Reading a predicted interface, one substitution at a time

A phenylalanine in a target loop is the landmark of this site: side chains from two different binder helices meet around it. The target is a sugar-phosphate isomerase of the RpiB/LacA/LacB family from an unclassified Spiroplasma, and the sequence shown may be one domain of it. The binder is a minibinder of 78 residues. Structures and outcomes alike are computed, not measured: the effect of each sequence change is inferred from how a structure prediction model rates the interface.

Target sequence: MKIAIGALNVSKEYYEELVKFIEKELKLTVSSKFVDENIVKVNKKINSLLENKFVDLAVMIEPFGIASFMIGSKNKNVICAPACDELTAKMTKRHNNSNLLIIASAITGLEMAKQISKNFLTTPYDGGRHQVRVDMLKSLLEGE

Starting binder sequence: STDAEKVEADSKDLQLTINMLREEAKKTKQPKKYFRQLDAVEKKLKASKSFSPPEALAAARRMGISLMAIYKSMLANN

This is the structural model for those sequences.
């Protein structure tokens, strides 16, 4: 599993602690890391990596999360999950097969963000009960 | 980053978010309702420029929460 993590410069310390947690505690490989002051540029890079299948999952860290969510929602290959708690991250991943987690670093505490990221990155997609629904939606979006 | 740098970055992010939400509001059934809500947040953002850095950071957090609630309301009406 390949993971990208992006952040704004202002969230750099929060980003560094979360990357450390993901790599050292969860023992996951972060293959792509971006920190920039330009929120549109970072999100376009993250969205491109997901779209082109260079990464399987991505995390975007910025103070409020709204602009990143709006940018990602305009890309049909990006399924955004703005999560604010551990259960929401699990249910979003299980039901919708979300591939982008957006964390609002000015709103969500770092310890909560660690739990949200763990649930998002380590919870498998629930293909049994929901795969038929997801496959049907993908077929409709492709015009079949 | 210093508190002053965070205040400036938050202000730019919030203003960009307000601008993006105004464009989304045009697509709703009630654009004037959302314009009034967004104008109120923008007024608070401008007023916060005179705050101390800790107060400005706290105000930015509240504005971010308000903008998320406005966006969720727009999604519920689409």
């Amino acid at each position: 599993m390949k993971i990208a993590i992006g952040a704004l410069n202002v969230s750099k310390e929060y980003y560094e602690e979360l990357v450390k947690f993901i790599e050292k505690e969860l023992k996951l490989t972060v293959s792509s890391k971006f920190v920039d002051e330009n929120i549109v540029k970072v999100n376009k890079k993250i969205n491109s990596l997901l779209e082109n299948k260079f990464v399987d999952l991505a995390v975007m860290i910025e103070p409020f999360g709204i602009a990143s969510f709006m940018i990602g929602s305009k890309n049909k290959n990006v399924i955004c999950a703005p999560a604010c708690d551990e259960l929401t991250a699990k249910m979003t991943k299980r039901h919708n097969n979300s591939n982008l987690l957006i964390i609002a670093s000015a709103i969500t505490g770092l310890e909560m963000a660690k739990q949200i990221s763990k649930n998002f990155l380590t919870t498998p997609y629930d293909g049994g009960r929901h795969q038929v629904r997801v496959d049907m939606l993908k077929s409709l979006l492709e015009g079949e | 980053s210093t508190d002053a740098e965070k205040v400036e970055a938050d202000s730019k992010d919030l203003q960009l978010t307000i601008n993006m939400l105004r464009e989304e509001a045009k697509k709703t059934k009630q654009p004037k309702k959302y314009f009034r809500q967004l104008d109120a947040v923008e007024k608070k953002l401008k007023a916060s420029k005179s705050f101390s850095p800790p107060e400005a950071l706290a105000a930015a957090r509240r504005m971010g929460i308000s903008l998320m609630a406005i966006y969720k309301s727009m999604l519920a009406n689409n």

The landmark is the target's F64. Around it lie V10, I39, P63, I66, A67, F69 and M70, mostly greasy, with the charged E62 and K74 among them. The binder meets this surface with helix 1 (K6 to K27) and helix 3 (A60 to Y71). Each variant below changes the current lead, which at first is the starting design.

Is binding to the target predicted to be preserved in the G64M variant? Prediction: No, it's greatly reduced. The binder's G64, on helix 3, lightly touches the target's F64, I66 and I107. M64 presses more firmly on F64 and I66, but the binder's L14 loses its own contact with F64. A likely reason is size: a long side chain needs room where glycine needs almost none. The starting design remains the lead.

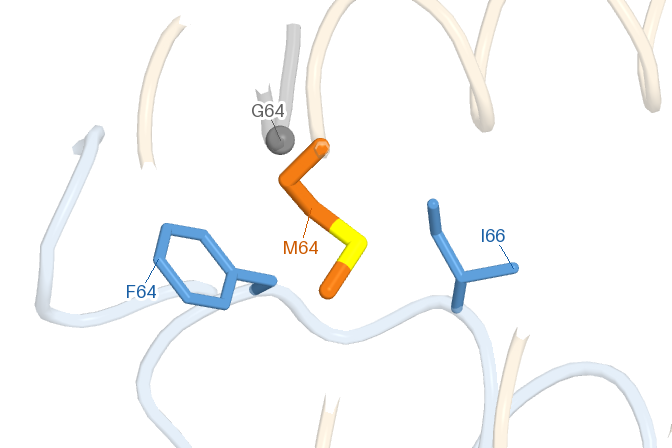
Close-up of G64M, with the old side chain in gray, the new one in orange and the target's F64 and I66 in blue. Only one of the repeated predictions is pictured each time, with dashes for its possible hydrogen bonds; some don't hold up in repeat predictions, and the text doesn't count them.

Does L16A reduce the binder's affinity for the target? Prediction: No, affinity seems to increase. L16, on helix 1, only grazes the target's I39, and A16 has no steady contact at all. Elsewhere, the binder's L21 and L67 now rest on I66, and K72 on F69. Those gains may reflect a small shift in how the binder sits, but the contacts at position 16 itself don't explain the result. L16A is carried forward.

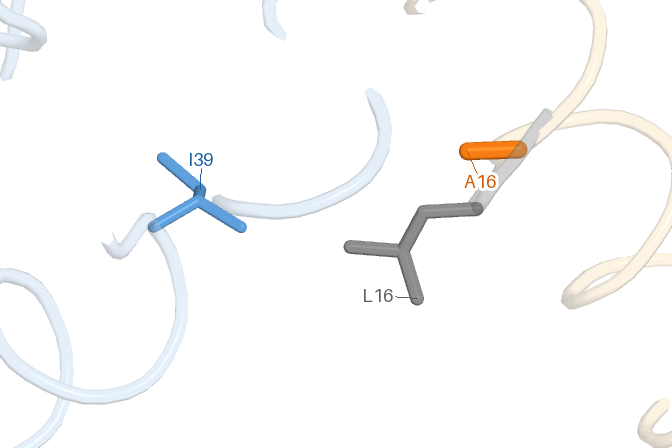
Close-up of L16A beside the target's I39.

I would like to ask, if you don't mind, whether D13L is bad news for the predicted binding of the binder. Prediction: No, it's good news. D13, on helix 1, touches the target's F64 but also sits close to E62, another negative charge. L13 instead nestles against I39, P63 and F64. The inference is that a greasy side chain suits these neighbors better than an acid does. The gain comes despite lost contacts at the binder's E24, R61 and L67. D13L joins the current lead.

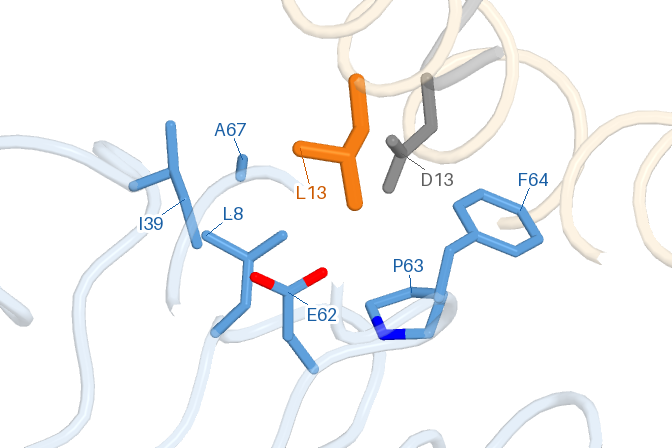
Close-up of D13L, with the target's L8, I39, E62, P63, F64 and A67.

In terms of predicted binding, is the D10Y/A16L variant an improvement or a regression over the current lead? Prediction: An improvement. D10, one helical turn before L13, meets only the target's F64. Y10 reaches V10, P63, F64 and A106. At position 16 the original leucine returns, with its light touch on I39, and the binder's E24 regains M70. Trading a charge for an aromatic ring plausibly suits this greasy patch, but the two substitutions arrive together, so neither can claim the gain. Both are carried forward.

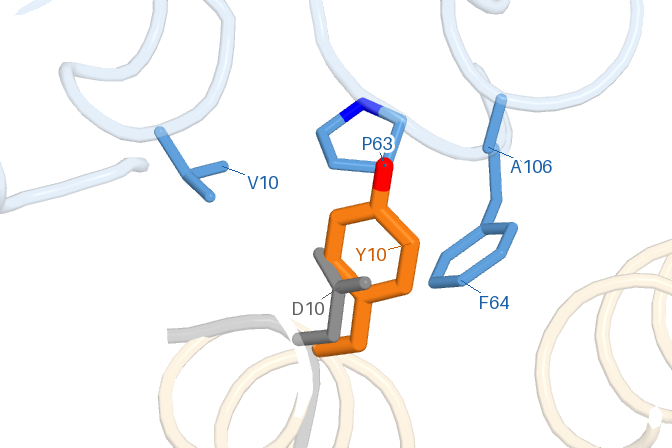
Close-up of D10Y, with the target's V10, P63, F64 and A106.

Categorise Y10N/N19D: affinity-enhancing, affinity-reducing, or affinity-neutral. Prediction: Affinity-neutral. N10 keeps only the F64 contact out of tyrosine's four, while the binder's A60 picks up F64 from helix 3. Position 19 has no steady target contact before or after. Asparagine is close to the original aspartate in size but carries no charge, which hints that losing the charge at position 10 may matter more than filling the space. The current lead stays.

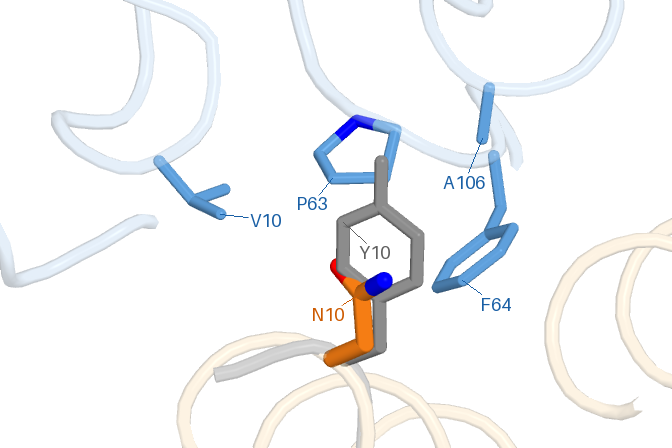
Close-up of Y10N, with the target's V10, P63, F64 and A106.

Any predicted binding benefit from Y10W? Prediction: No benefit, no harm. W10 meets the same four target residues as Y10: V10, P63, F64 and A106. One large aromatic replaces another, and the contacts barely register the exchange. The current lead keeps its tyrosine.

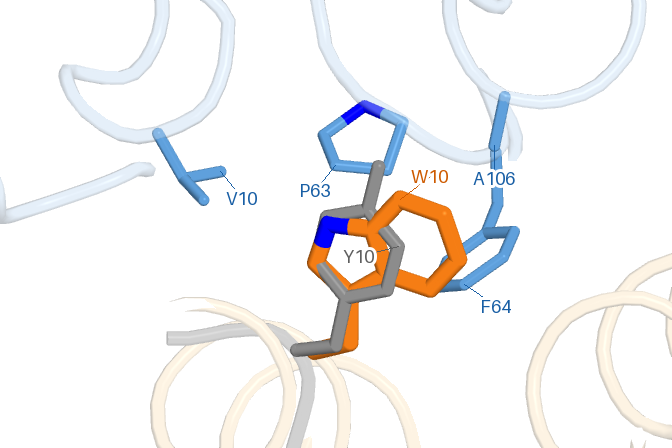
Close-up of Y10W, with the target's V10, P63, F64 and A106.

Is binding to the target predicted to be preserved in the L16F variant? Prediction: Yes, essentially preserved. L16 only brushes I39, whereas F16 settles against the target's I39, V40 and A67. More contact brings no predicted gain, and the contacts don't say why. The lead is unchanged.

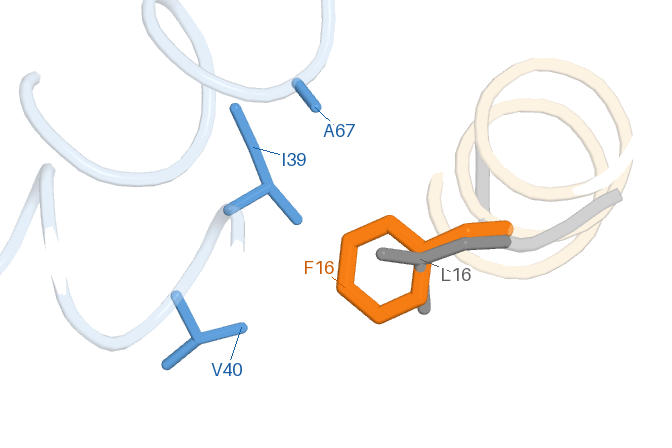
Close-up of L16F, with the target's I39, V40 and A67.

Does M20Y/G64W reduce the binder's affinity for the target? Prediction: Yes, affinity seems to decrease, and by a lot. In the lead, M20 on helix 1 rests on the target's A67 and M70, and G64 on helix 3 lightly touches F64 and I66. With both substitutions, the model no longer settles on a trustworthy placement, so the new contacts can't be read. The pair can't be separated here, though G64M alone also did badly, which fits the idea that bulk is unwelcome at position 64. The lead keeps M20 and G64.

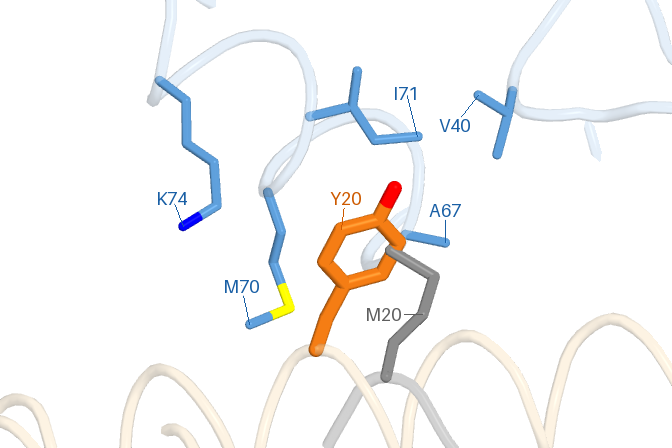
Close-up of M20Y, with the target's V40, A67, M70, I71 and K74.

I would like to ask, if you don't mind, whether A60M is bad news for the predicted binding of the binder. Prediction: No, neither good nor bad. A60, near the start of the binder's contacts on helix 3, lightly touches the target's F64, and so does M60. The longer side chain finds no additional partner, which fits the flat result. A60 stays in the lead.

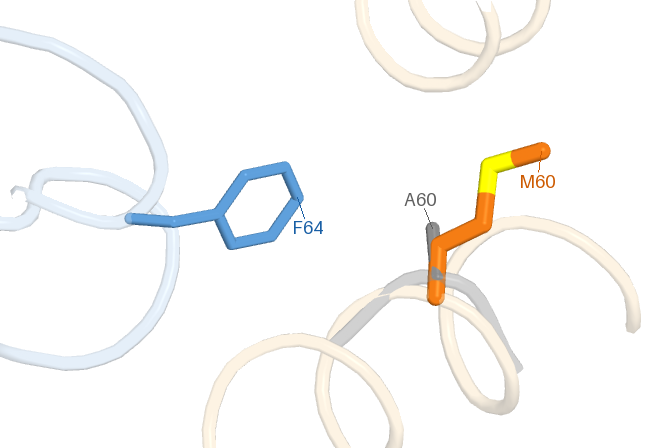
Close-up of A60M beside the target's F64.

In terms of predicted binding, is the M68Y variant an improvement or a regression over the current lead? Prediction: Neither; it performs on par. M68, on helix 3, sits against the target's I66, and Y68 does the same. Both side chains are large enough to cover that isoleucine, so the exchange plausibly costs nothing. The lead keeps its methionine.

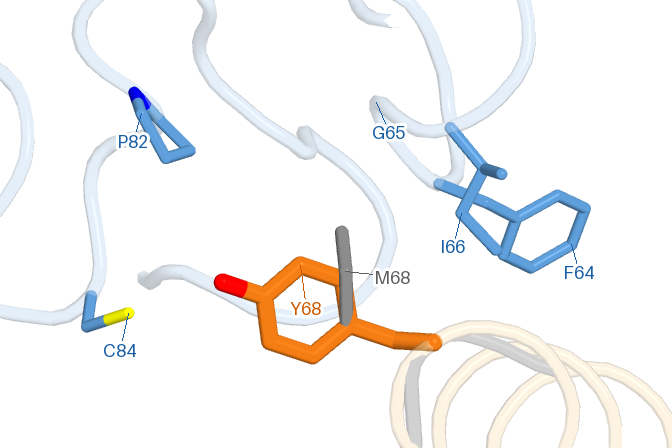
Close-up of M68Y, with the target's F64, G65, I66, P82 and C84.

Categorise Y10L: affinity-enhancing, affinity-reducing, or affinity-neutral. Prediction: Affinity-neutral. L10 holds on to the target's V10, P63 and F64 but gives up A106, while the binder's Y71 gains I66. Leucine is greasy without being aromatic, so a ring does not seem essential at position 10. Y10 stays in the lead.

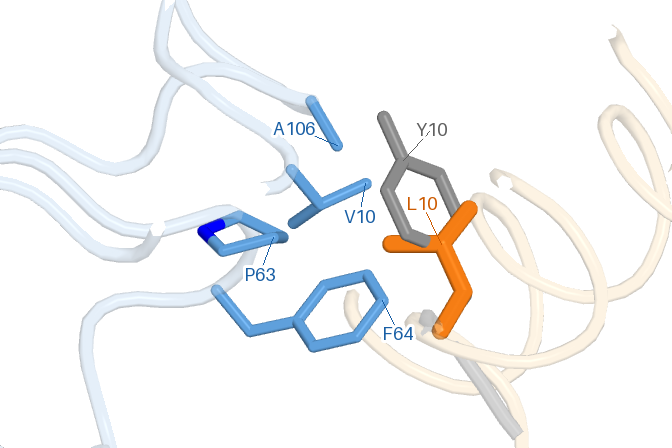
Close-up of Y10L, with the target's V10, P63, F64 and A106.

Any predicted binding benefit from Y10F/L13F? Prediction: None. It's a serious liability. F10 keeps V10, P63 and A106 but loses F64. F13 goes beyond leucine's I39, P63 and F64 to touch L8, E62 and A67 as well. More contacts at position 13 accompany a much poorer prediction; one possible reading is that two phenylalanines crowd this patch. The variant doesn't show which substitution does the damage. The lead keeps Y10 and L13.

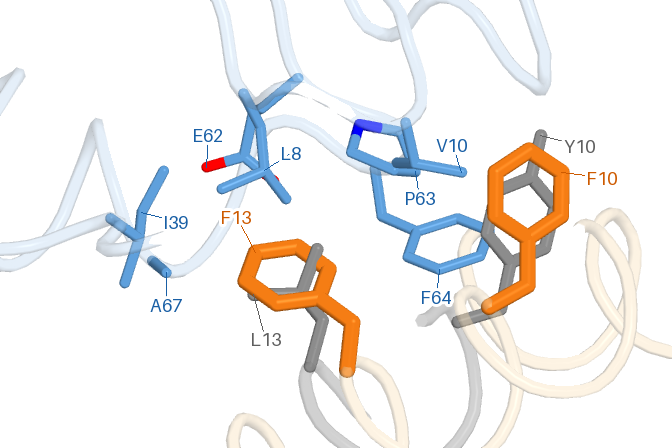
Close-up of Y10F/L13F, with the target's L8, V10, I39, E62, P63, F64 and A67.

Is binding to the target predicted to be preserved in the Y10T variant? Prediction: Yes, essentially preserved. T10 is small and keeps only F64, losing the target's V10, P63 and A106. Like asparagine, it is uncharged, and it too holds level, so tyrosine's wider reach looks dispensable. The lead doesn't change.

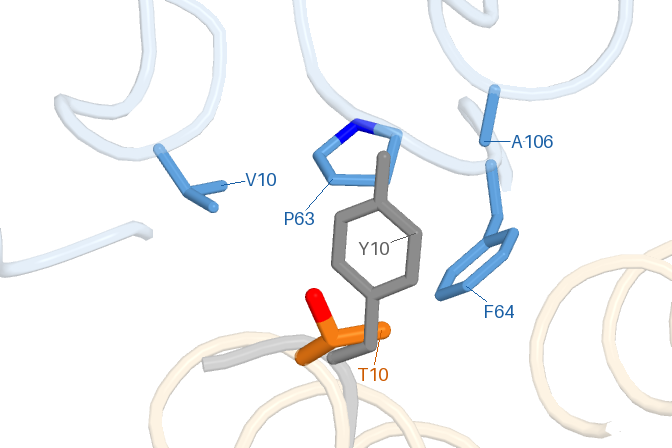
Close-up of Y10T, with the target's V10, P63, F64 and A106.

Does L21W/L75R reduce the binder's affinity for the target? Prediction: Yes, affinity seems to decrease. L21, on helix 1, rests on the target's M70; W21 turns to I66 instead, and the neighboring M20 loses A67. On helix 3, R75 gains F69 where L75 had no steady contact. The larger tryptophan may disturb the packing around M20, but with two substitutions at once the blame can't be assigned. Both leucines stay.

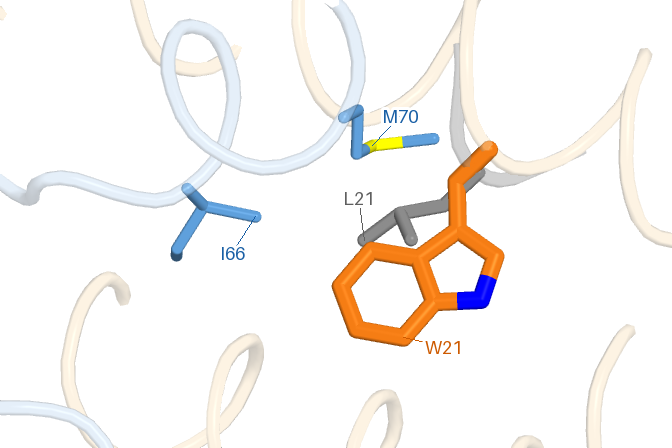
Close-up of L21W, with the target's I66 and M70.

I would like to ask, if you don't mind, whether E8V/K72M is bad news for the predicted binding of the binder. Prediction: No, neither good nor bad. E8 on helix 1 and K72 on helix 3 have no steady contact with the target, and neither do V8 and M72. Two charges are swapped for greasy side chains away from the contacts, and little changes. The lead keeps E8 and K72.

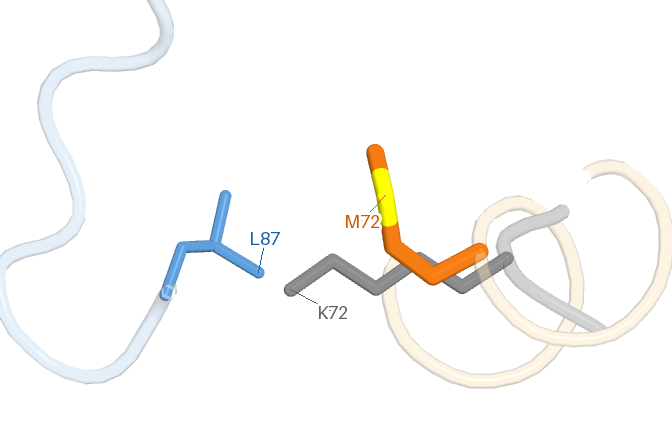
Close-up of K72M beside the target's L87.

In terms of predicted binding, is the L16V variant an improvement or a regression over the current lead? Prediction: Neither; it performs on par. V16 grazes the target's I39 just as L16 does. With so light a contact, a slightly smaller greasy side chain plausibly makes no difference. L16 stays.

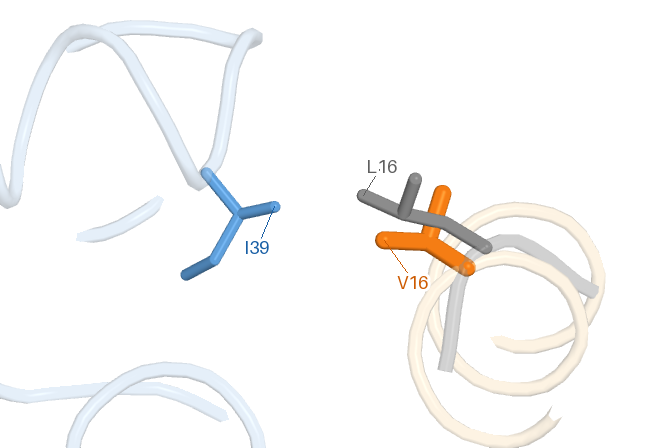
Close-up of L16V beside the target's I39.

The best design overall is therefore the D10Y/A16L variant built on D13L. Since position 16 is back to its original leucine, it differs from the start only by D10Y and D13L, and it is predicted to be far better.

Final binder sequence: STDAEKVEAYSKLLQLTINMLREEAKKTKQPKKYFRQLDAVEKKLKASKSFSPPEALAAARRMGISLMAIYKSMLANN

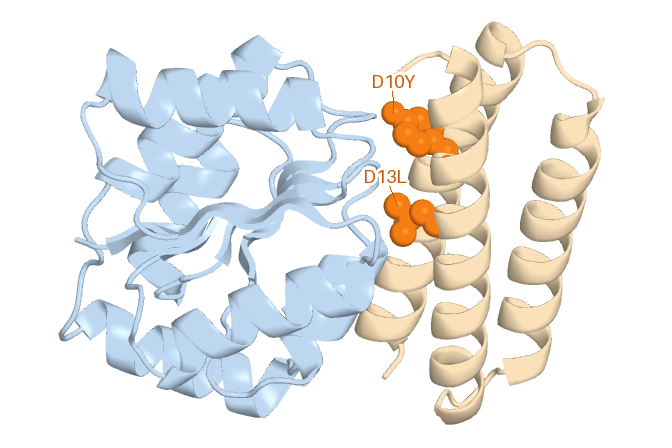
The whole final complex, with the target in pale blue, the binder in pale orange and the side chains that differ from the start as orange spheres.

What does this target want from a binder? The predictions favor a greasy face on helix 1, set against the loop around F64. Position 13 matters most clearly: leucine, touching I39, P63 and F64, is preferred to an acid beside E62. Phenylalanine there is a risk, though it was seen only alongside Y10F. Position 10 is forgiving: tyrosine, tryptophan, leucine and threonine all perform alike, as does asparagine when paired with N19D. The acid looks like the poorer choice, though its removal was never tested alone.

On helix 3, position 64 should stay glycine; methionine there is predicted to be very costly. Position 68 accepts methionine or tyrosine against I66, and position 60 gains nothing from extra length. On helix 1, M20 and L21 cover A67 and M70, and bulky aromatics there appear only in variants that fared worse, always with a second change. Position 16 tolerates several greasy side chains.

Other contacts were never varied, so their worth is untested: L14 on F64, T17 on I66, I65 on I107, Y71 on F69 and M70, and the salt bridge from E24 to K74. Keeping them is the cautious choice. The broader lesson is that more contacts do not guarantee a better prediction: the side chain also has to fit, and its charge has to suit its neighbors.